Researcher: What kind of surface does this minibinder cover on the archaeal Nitrosopumilus output domain-containing protein?

Target: MSEEYRDKVIDAVIDTLRSILGEVTVQALEVFMKMNGTSLYSIYDEPDRVTNLLYVLFKSSARFLDDEIVKEVCLRLGHEYNCKVSLNDIINSIKYKQ

Starting binder: EEEEEEFEEELGEAREEIEKALELVRKSEGVKLSKEERKKLAVGFIIYVSRVKLIERMYRRKGYDKELVVKELAEVIKAVREFISDFLELVRRR

In silico complex, binder last:
Amino acid sequence: MSEEYRDKVIDAVIDTLRSILGEVTVQALEVFMKMNGTSLYSIYDEPDRVTNLLYVLFKSSARFLDDEIVKEVCLRLGHEYNCKVSLNDIINSIKYKQ
Amino acid sequence: EEEEEEFEEELGEAREEIEKALELVRKSEGVKLSKEERKKLAVGFIIYVSRVKLIERMYRRKGYDKELVVKELAEVIKAVREFISDFLELVRRR
């Protein structure tokens, strides 16, 4: 059950980032994450760290990415979208409601 | 109207500055850069291009404050210009 949500969340993040930014940028993001000791694929395990690095790179524009990813996560998991909830918040909510 | 024309002009300026920076780095291929430095440059350029793309989408999307988005575009232009200045200094010292 927890593993099912992990894969869905990671897929939603990667798919959304790829759709908005393109494959080359997603690869560059992963390089940046690795340089900082983490990975985009660690978003479920350490959401605060990974999302913080997105804000480091994109500044306030990271809000657009965060919003779009949350929309996709909610869609795939059948959750109601709340525009006031961050990606970090939704992942933590998913992890600790189980 | 005037805000939209200003945004389009600034968007063009941001793209031009990124192109200038890319060409500067390409012309400096003879400069010895570490593997770490090359990675940072590549990531940096890809992120600048991506920030401009995101800013354009935010400007055209309902729900984002257009004045803040225009400010973000100005910040990208400034960041790219600072990069150009810093890179020229790096090359001069090498």

Modeller: A mostly helical, hydrophobic patch. The binder's second helix lies across target L21, A28, V31, L57, F58 and F64, with polar T25 among them. The following loop and third helix reach a polar rim, including target S60, D67 and E68. Every structure and binding effect here is computed, not measured.

Researcher: The first step is I47L, in the second helix, where isoleucine rests on target L57 and F58.

Modeller: It is inferior by the score, so the start remains the working design. Leucine keeps target L57 but trades F58 for F32, apparently a poorer fit in this setting.

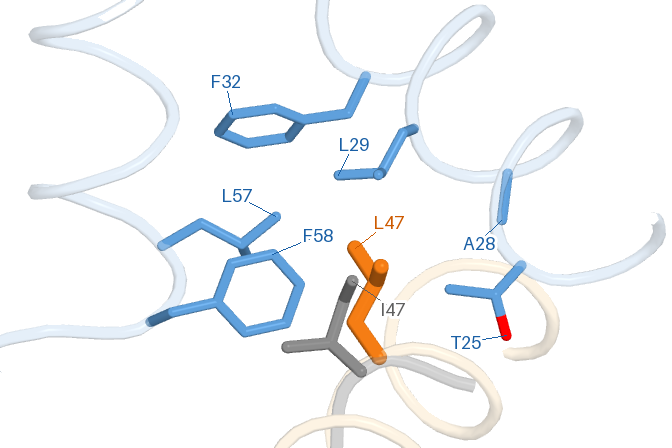
I47L beside target F32, L57 and F58, with the old side chain gray, the new one orange and target residues blue. Here and below, any dashes link polar atoms that lie close in one sampled model; the description keeps to bonds found in a majority of the models.

Researcher: What about E72K? This third-helix glutamate hydrogen-bonds to target S60.

Modeller: It is predicted to be very damaging, and no reliable binding arrangement emerges. Reversing the charge near target K59 may be responsible.

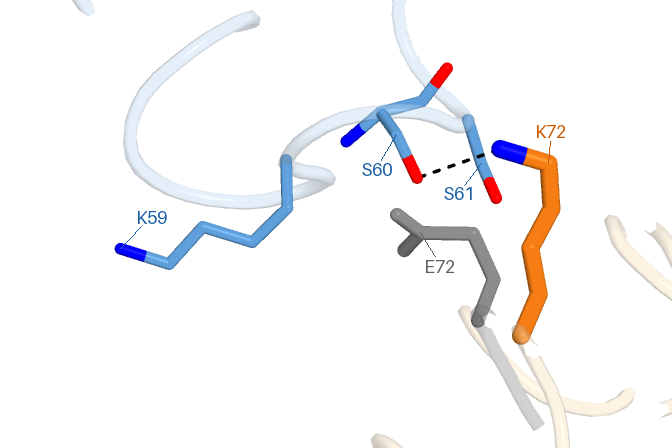
E72K with target K59, S60 and S61.

Researcher: And Y64K? The loop tyrosine leans on target F64 and hydrogen-bonds to D67.

Modeller: That is expected to hurt badly, and the binder's placement becomes uncertain. Lysine could pair with an aspartate, but probably cannot replace the ring's packing.

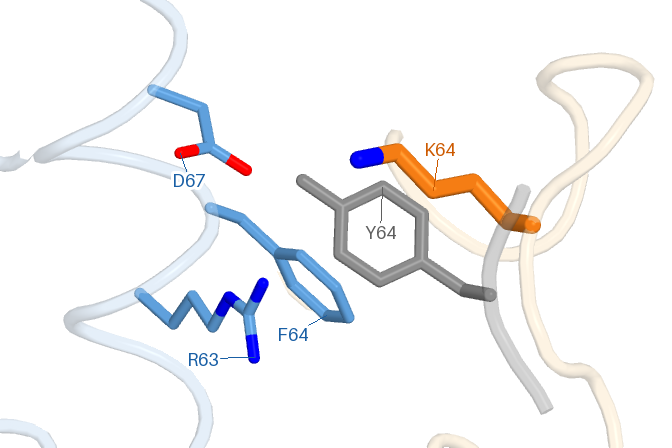
Y64K with target R63, F64 and D67.

Researcher: L54K changes a mid-helix leucine surrounded by target L21, F58, S61, F64 and L65.

Modeller: It is predicted to destabilize the complex severely, leaving no trustworthy pose. Burying a charge in that greasy pocket is likely costly.

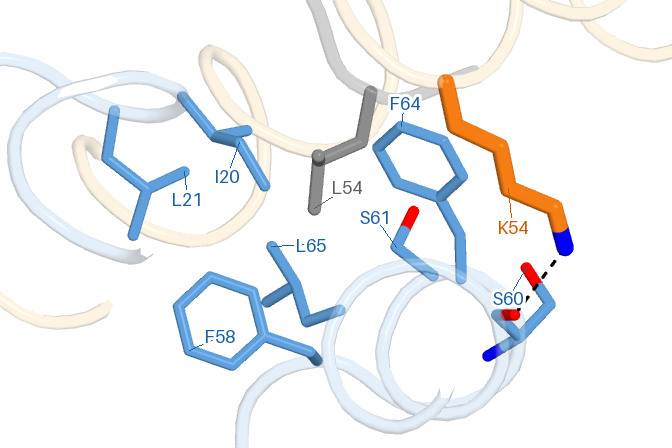
L54K among target L21, F58, S61, F64 and L65.

Researcher: One turn earlier comes S50A. The serine hydrogen-bonds to target T25 and touches F58.

Modeller: This is predicted to be advantageous and joins the working design. Alanine only grazes target L21, T25 and F58. Its helix preference and easier burial may outweigh the lost hydrogen bond.

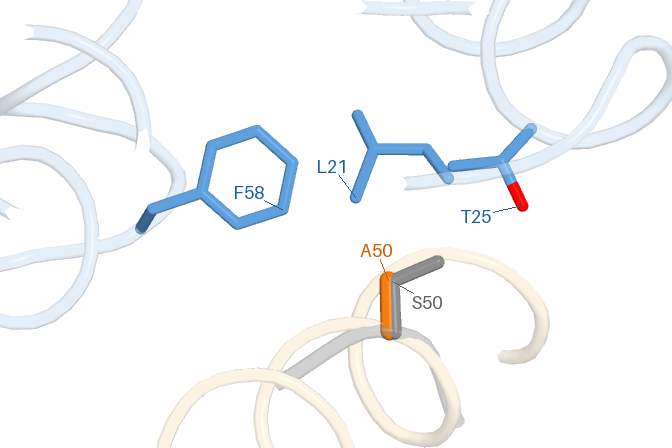
S50A with target L21, T25 and F58.

Researcher: Now I47L returns with R57L. The isoleucine meets target L57 and F58, and the arginine, late in the same helix, lies against target F64.

Modeller: The pair is superior by the score, and both are kept. Binder L47 contacts target A28, L29, F32 and L57, while binder L57 stays on F64. Binder K53 gains a hydrogen bond to the target's I20 backbone, and binder L54 loses F64. Leucine plausibly suits that ring better than arginine, but neither mutation is isolated in this background.

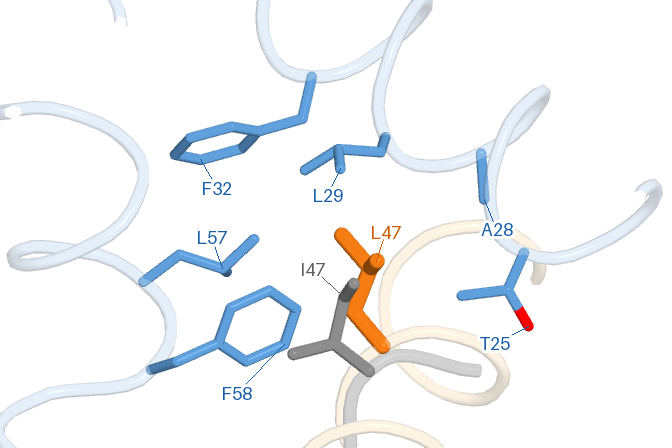
I47L with target A28, L29, F32, L57 and F58.

Researcher: How does G63R fare? This loop glycine just brushes target R63.

Modeller: It is predicted to be harmful. The new arginine forms salt bridges with target D67 and E68 but approaches positive K71. Binder R61 loses its bridge to E68, and binder Y64 leaves target F64, so the new pairings seem to displace useful ones.

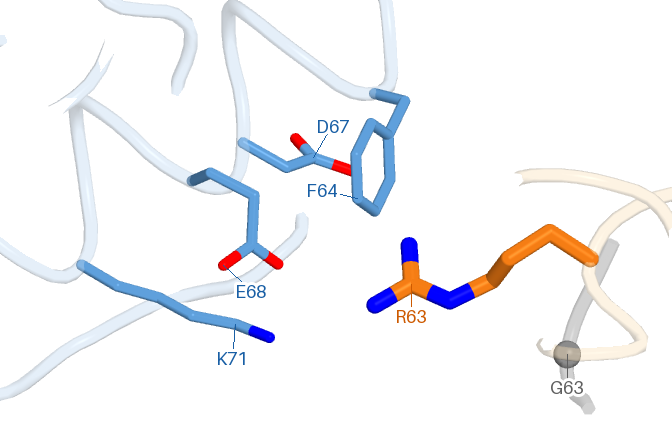
G63R near target F64, D67, E68 and K71, with the old binder laid onto the new pose.

Researcher: Next are A50S and R51G, helix neighbours that both rest on target F58.

Modeller: Together they are far inferior by the score. Serine regains its bond to target T25, while glycine scarcely reaches F58 and S61. Serine was already the weaker option, and glycine probably adds lost packing and a looser helix.

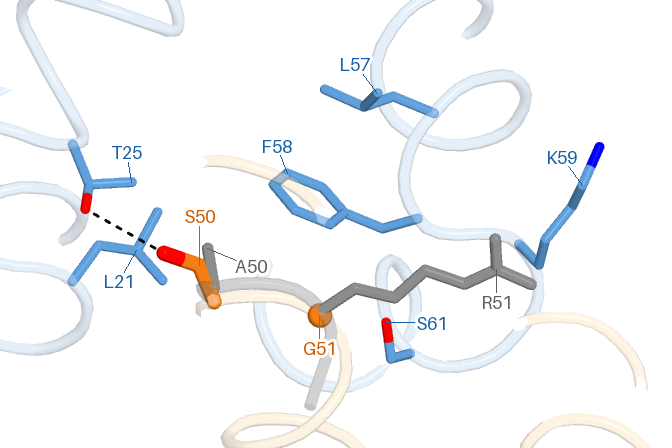
A50S and R51G with target T25, F58 and S61.

Researcher: What of L47G with R51E? The leucine touches target A28, L29, F32 and L57, and the arginine touches F58.

Modeller: They are predicted to be highly damaging, with no dependable docking. Deleting a hydrophobic side chain or reversing a charge could each explain it.

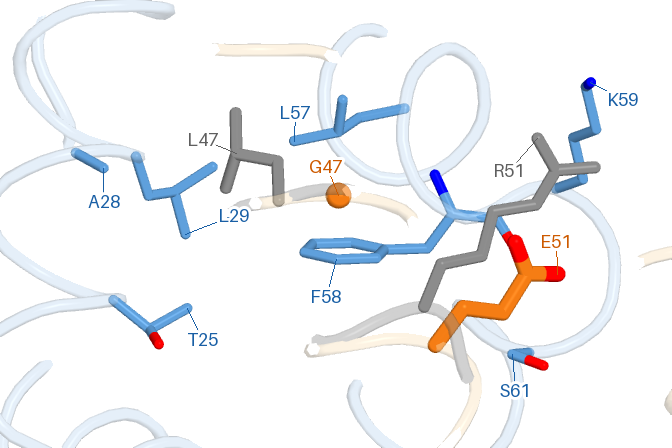
L47G and R51E near target A28, L29, L57 and F58.

Researcher: Then L57S, at the binder leucine covering target F64?

Modeller: It is expected to hurt greatly. Serine still touches F64, and binder L54 regains it, but binder L54 loses target S61 and binder Y64 loses target R63. A small polar group presumably covers the ring poorly.

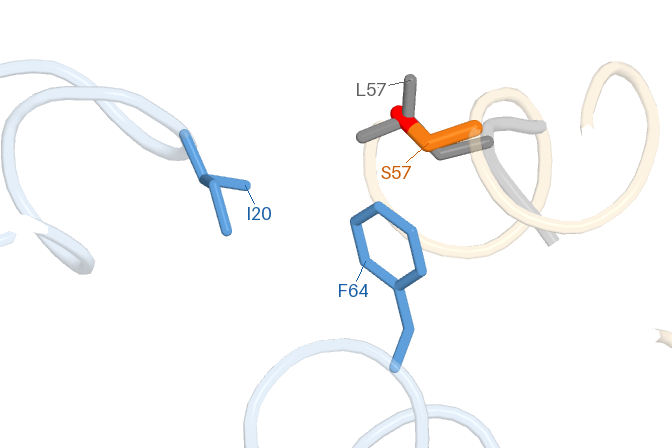
L57S with target I20 and F64.

Researcher: This step combines K53L and L54K. The lysine bonds to the target's I20 backbone, and the leucine sits among target L21, F58, S61 and L65.

Modeller: The swap is predicted to destabilize the complex sharply, and no credible pose results. L54K did that alone, so we learn little about K53L.

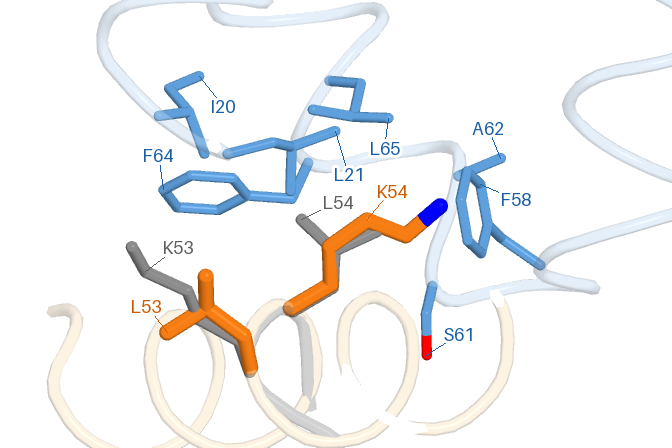
K53L and L54K near target I20, L21, F58 and L65, with the variant laid onto the earlier design's pose.

Researcher: And I46V with L47Y? The isoleucine contacts target T25 and A28, and the leucine contacts A28, L29, F32 and L57.

Modeller: That combination is inferior by the score. Valine keeps its partners, and tyrosine bonds to the target's A28 backbone but loses L29. Binder K39 and V43 leave target V31, and binder K40 leaves M35. The larger ring may lever that end of the helix away, though valine could contribute.

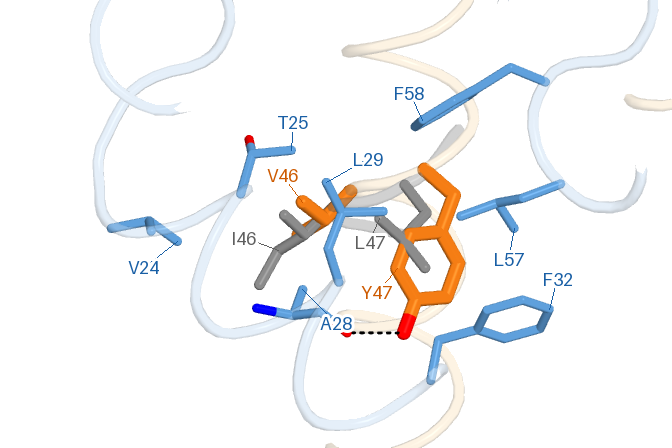
I46V and L47Y with target T25, A28, L29, F32 and L57.

Researcher: Consider L54M with Y64I. The leucine occupies the pocket by target L21, F58 and L65. The tyrosine touches target R63 and F64 and bonds to D67.

Modeller: The prediction is that they are harmful. Methionine keeps the pocket and adds target F64, but isoleucine makes no lasting contact, and binder R61 loses its salt bridge. I suspect the missing tyrosine, although the mutations are not separated.

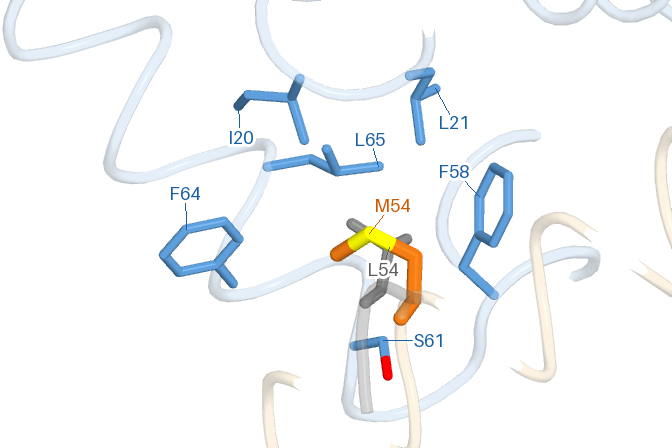
L54M among target L21, F58, S61, F64 and L65.

Researcher: How about K40R with E72K? The second-helix lysine lies on target M35, and the glutamate bonds to S60.

Modeller: Both together are predicted to be strongly damaging. Arginine hardly reaches M35, and binder Y64 loses target R63 and its bond to D67. Binder K72 still bonds to S60, so given E72K's earlier result, charge may matter more than that bond.

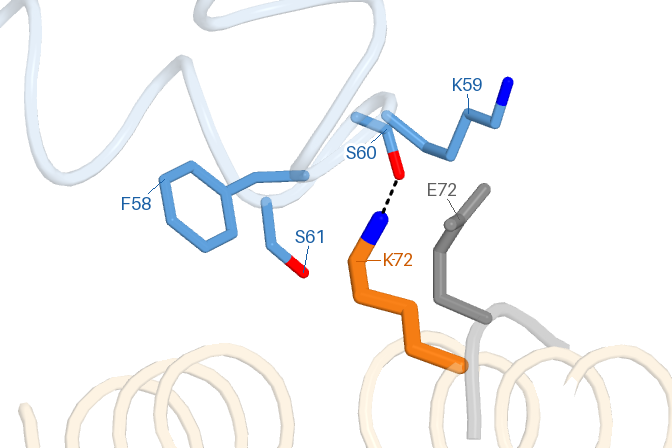
E72K with target F58, K59, S60 and S61.

Researcher: K39A shortens a lysine that touches target V31, early in the second helix.

Modeller: It is predicted to be tolerated, with essentially no change, and is not kept. Alanine loses the contact, suggesting this edge position contributes little.

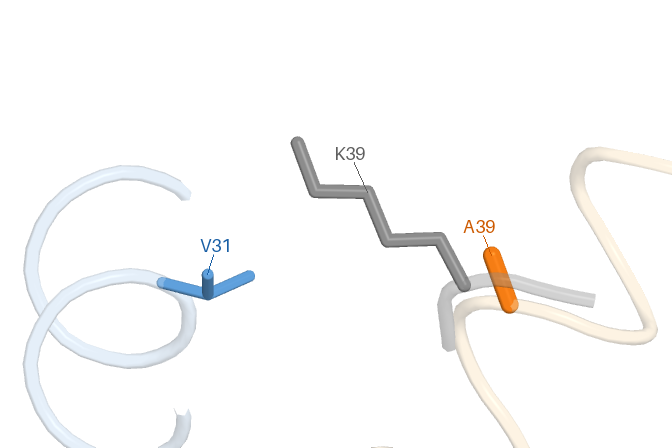
K39A beside target V31.

Researcher: Next, R51S and L54F. The arginine rests on target F58, and the leucine on L21, F58, S61 and L65.

Modeller: They are expected to hurt substantially, and the binder finds no convincing position. Phenylalanine may overfill the pocket, or serine may leave F58 uncovered.

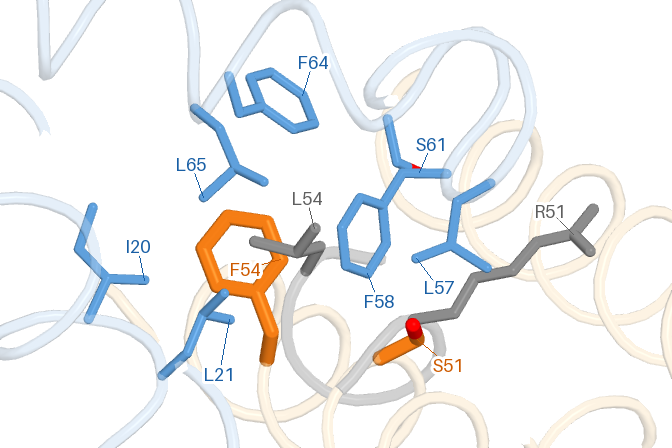
R51S and L54F near target L21, F58, F64 and L65.

Researcher: What about V43Y and G63P? The helix valine meets target A28 and V31, and the loop glycine skims target R63.

Modeller: The pair is predicted to be harmless but offers no gain, so the working design stands. Both positions keep their contacts. Binder E72 gains a bond to the target's S60 backbone, while binder K39, K40 and L47 lose target V31, M35 and F32 respectively. These shifts may cancel.

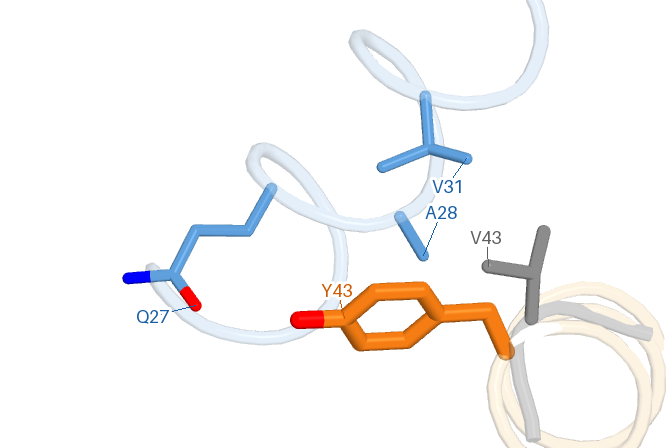
V43Y with target Q27, A28 and V31.

Researcher: And Y48L? This second-helix tyrosine has no consistent contact with the target.

Modeller: It is predicted to be helpful and is carried forward. Leucine also stays clear of the target, and binder L54 loses target S61. The contacts do not explain the gain, which might come from packing within the binder.

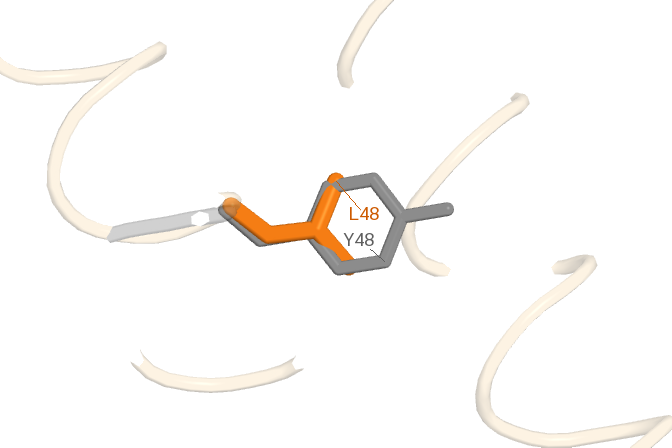
Y48L, with no target residue close enough to be drawn.

Researcher: Which design comes out best, and what does this target want?

Modeller: The best carries I47L, Y48L, S50A and R57L. It is far superior to the start by the score, with a confidently predicted interface.

Final binder: EEEEEEFEEELGEAREEIEKALELVRKSEGVKLSKEERKKLAVGFILLVARVKLIELMYRRKGYDKELVVKELAEVIKAVREFISDFLELVRRR

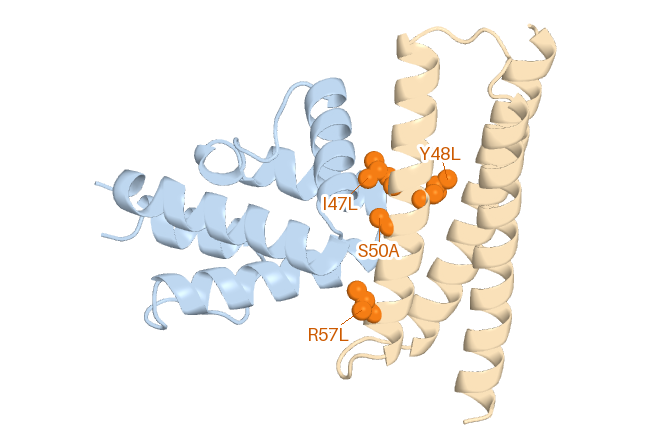
The final complex, target pale blue and binder pale orange, with side chains that differ from the start as orange spheres.

Modeller: The predictions favor a helix with an aliphatic face. That means binder L54 in the pocket of target L21, F58 and L65, small A50 against F58, and binder L57 over F64. Binder L47 fits by target A28 and F32, though it is favored only in combination, and leucine is preferred at 48, off the interface.

At the rim, they favor keeping binder Y64 against target F64 and D67, and acidic E72 by target S60. Binder R51 is worth retaining on target F58, although it only ever changes alongside another mutation. Binder positions 39 and 43 appear more forgiving.

They disfavor lysine at binder 54, 64 or 72, serine at 50 or 57, arginine at 63 and, less certainly, glycine at 47 or 51 and aromatic rings at 47 or 54. Here an extra hydrogen bond or salt bridge is not predicted to make up for disturbed hydrophobic packing.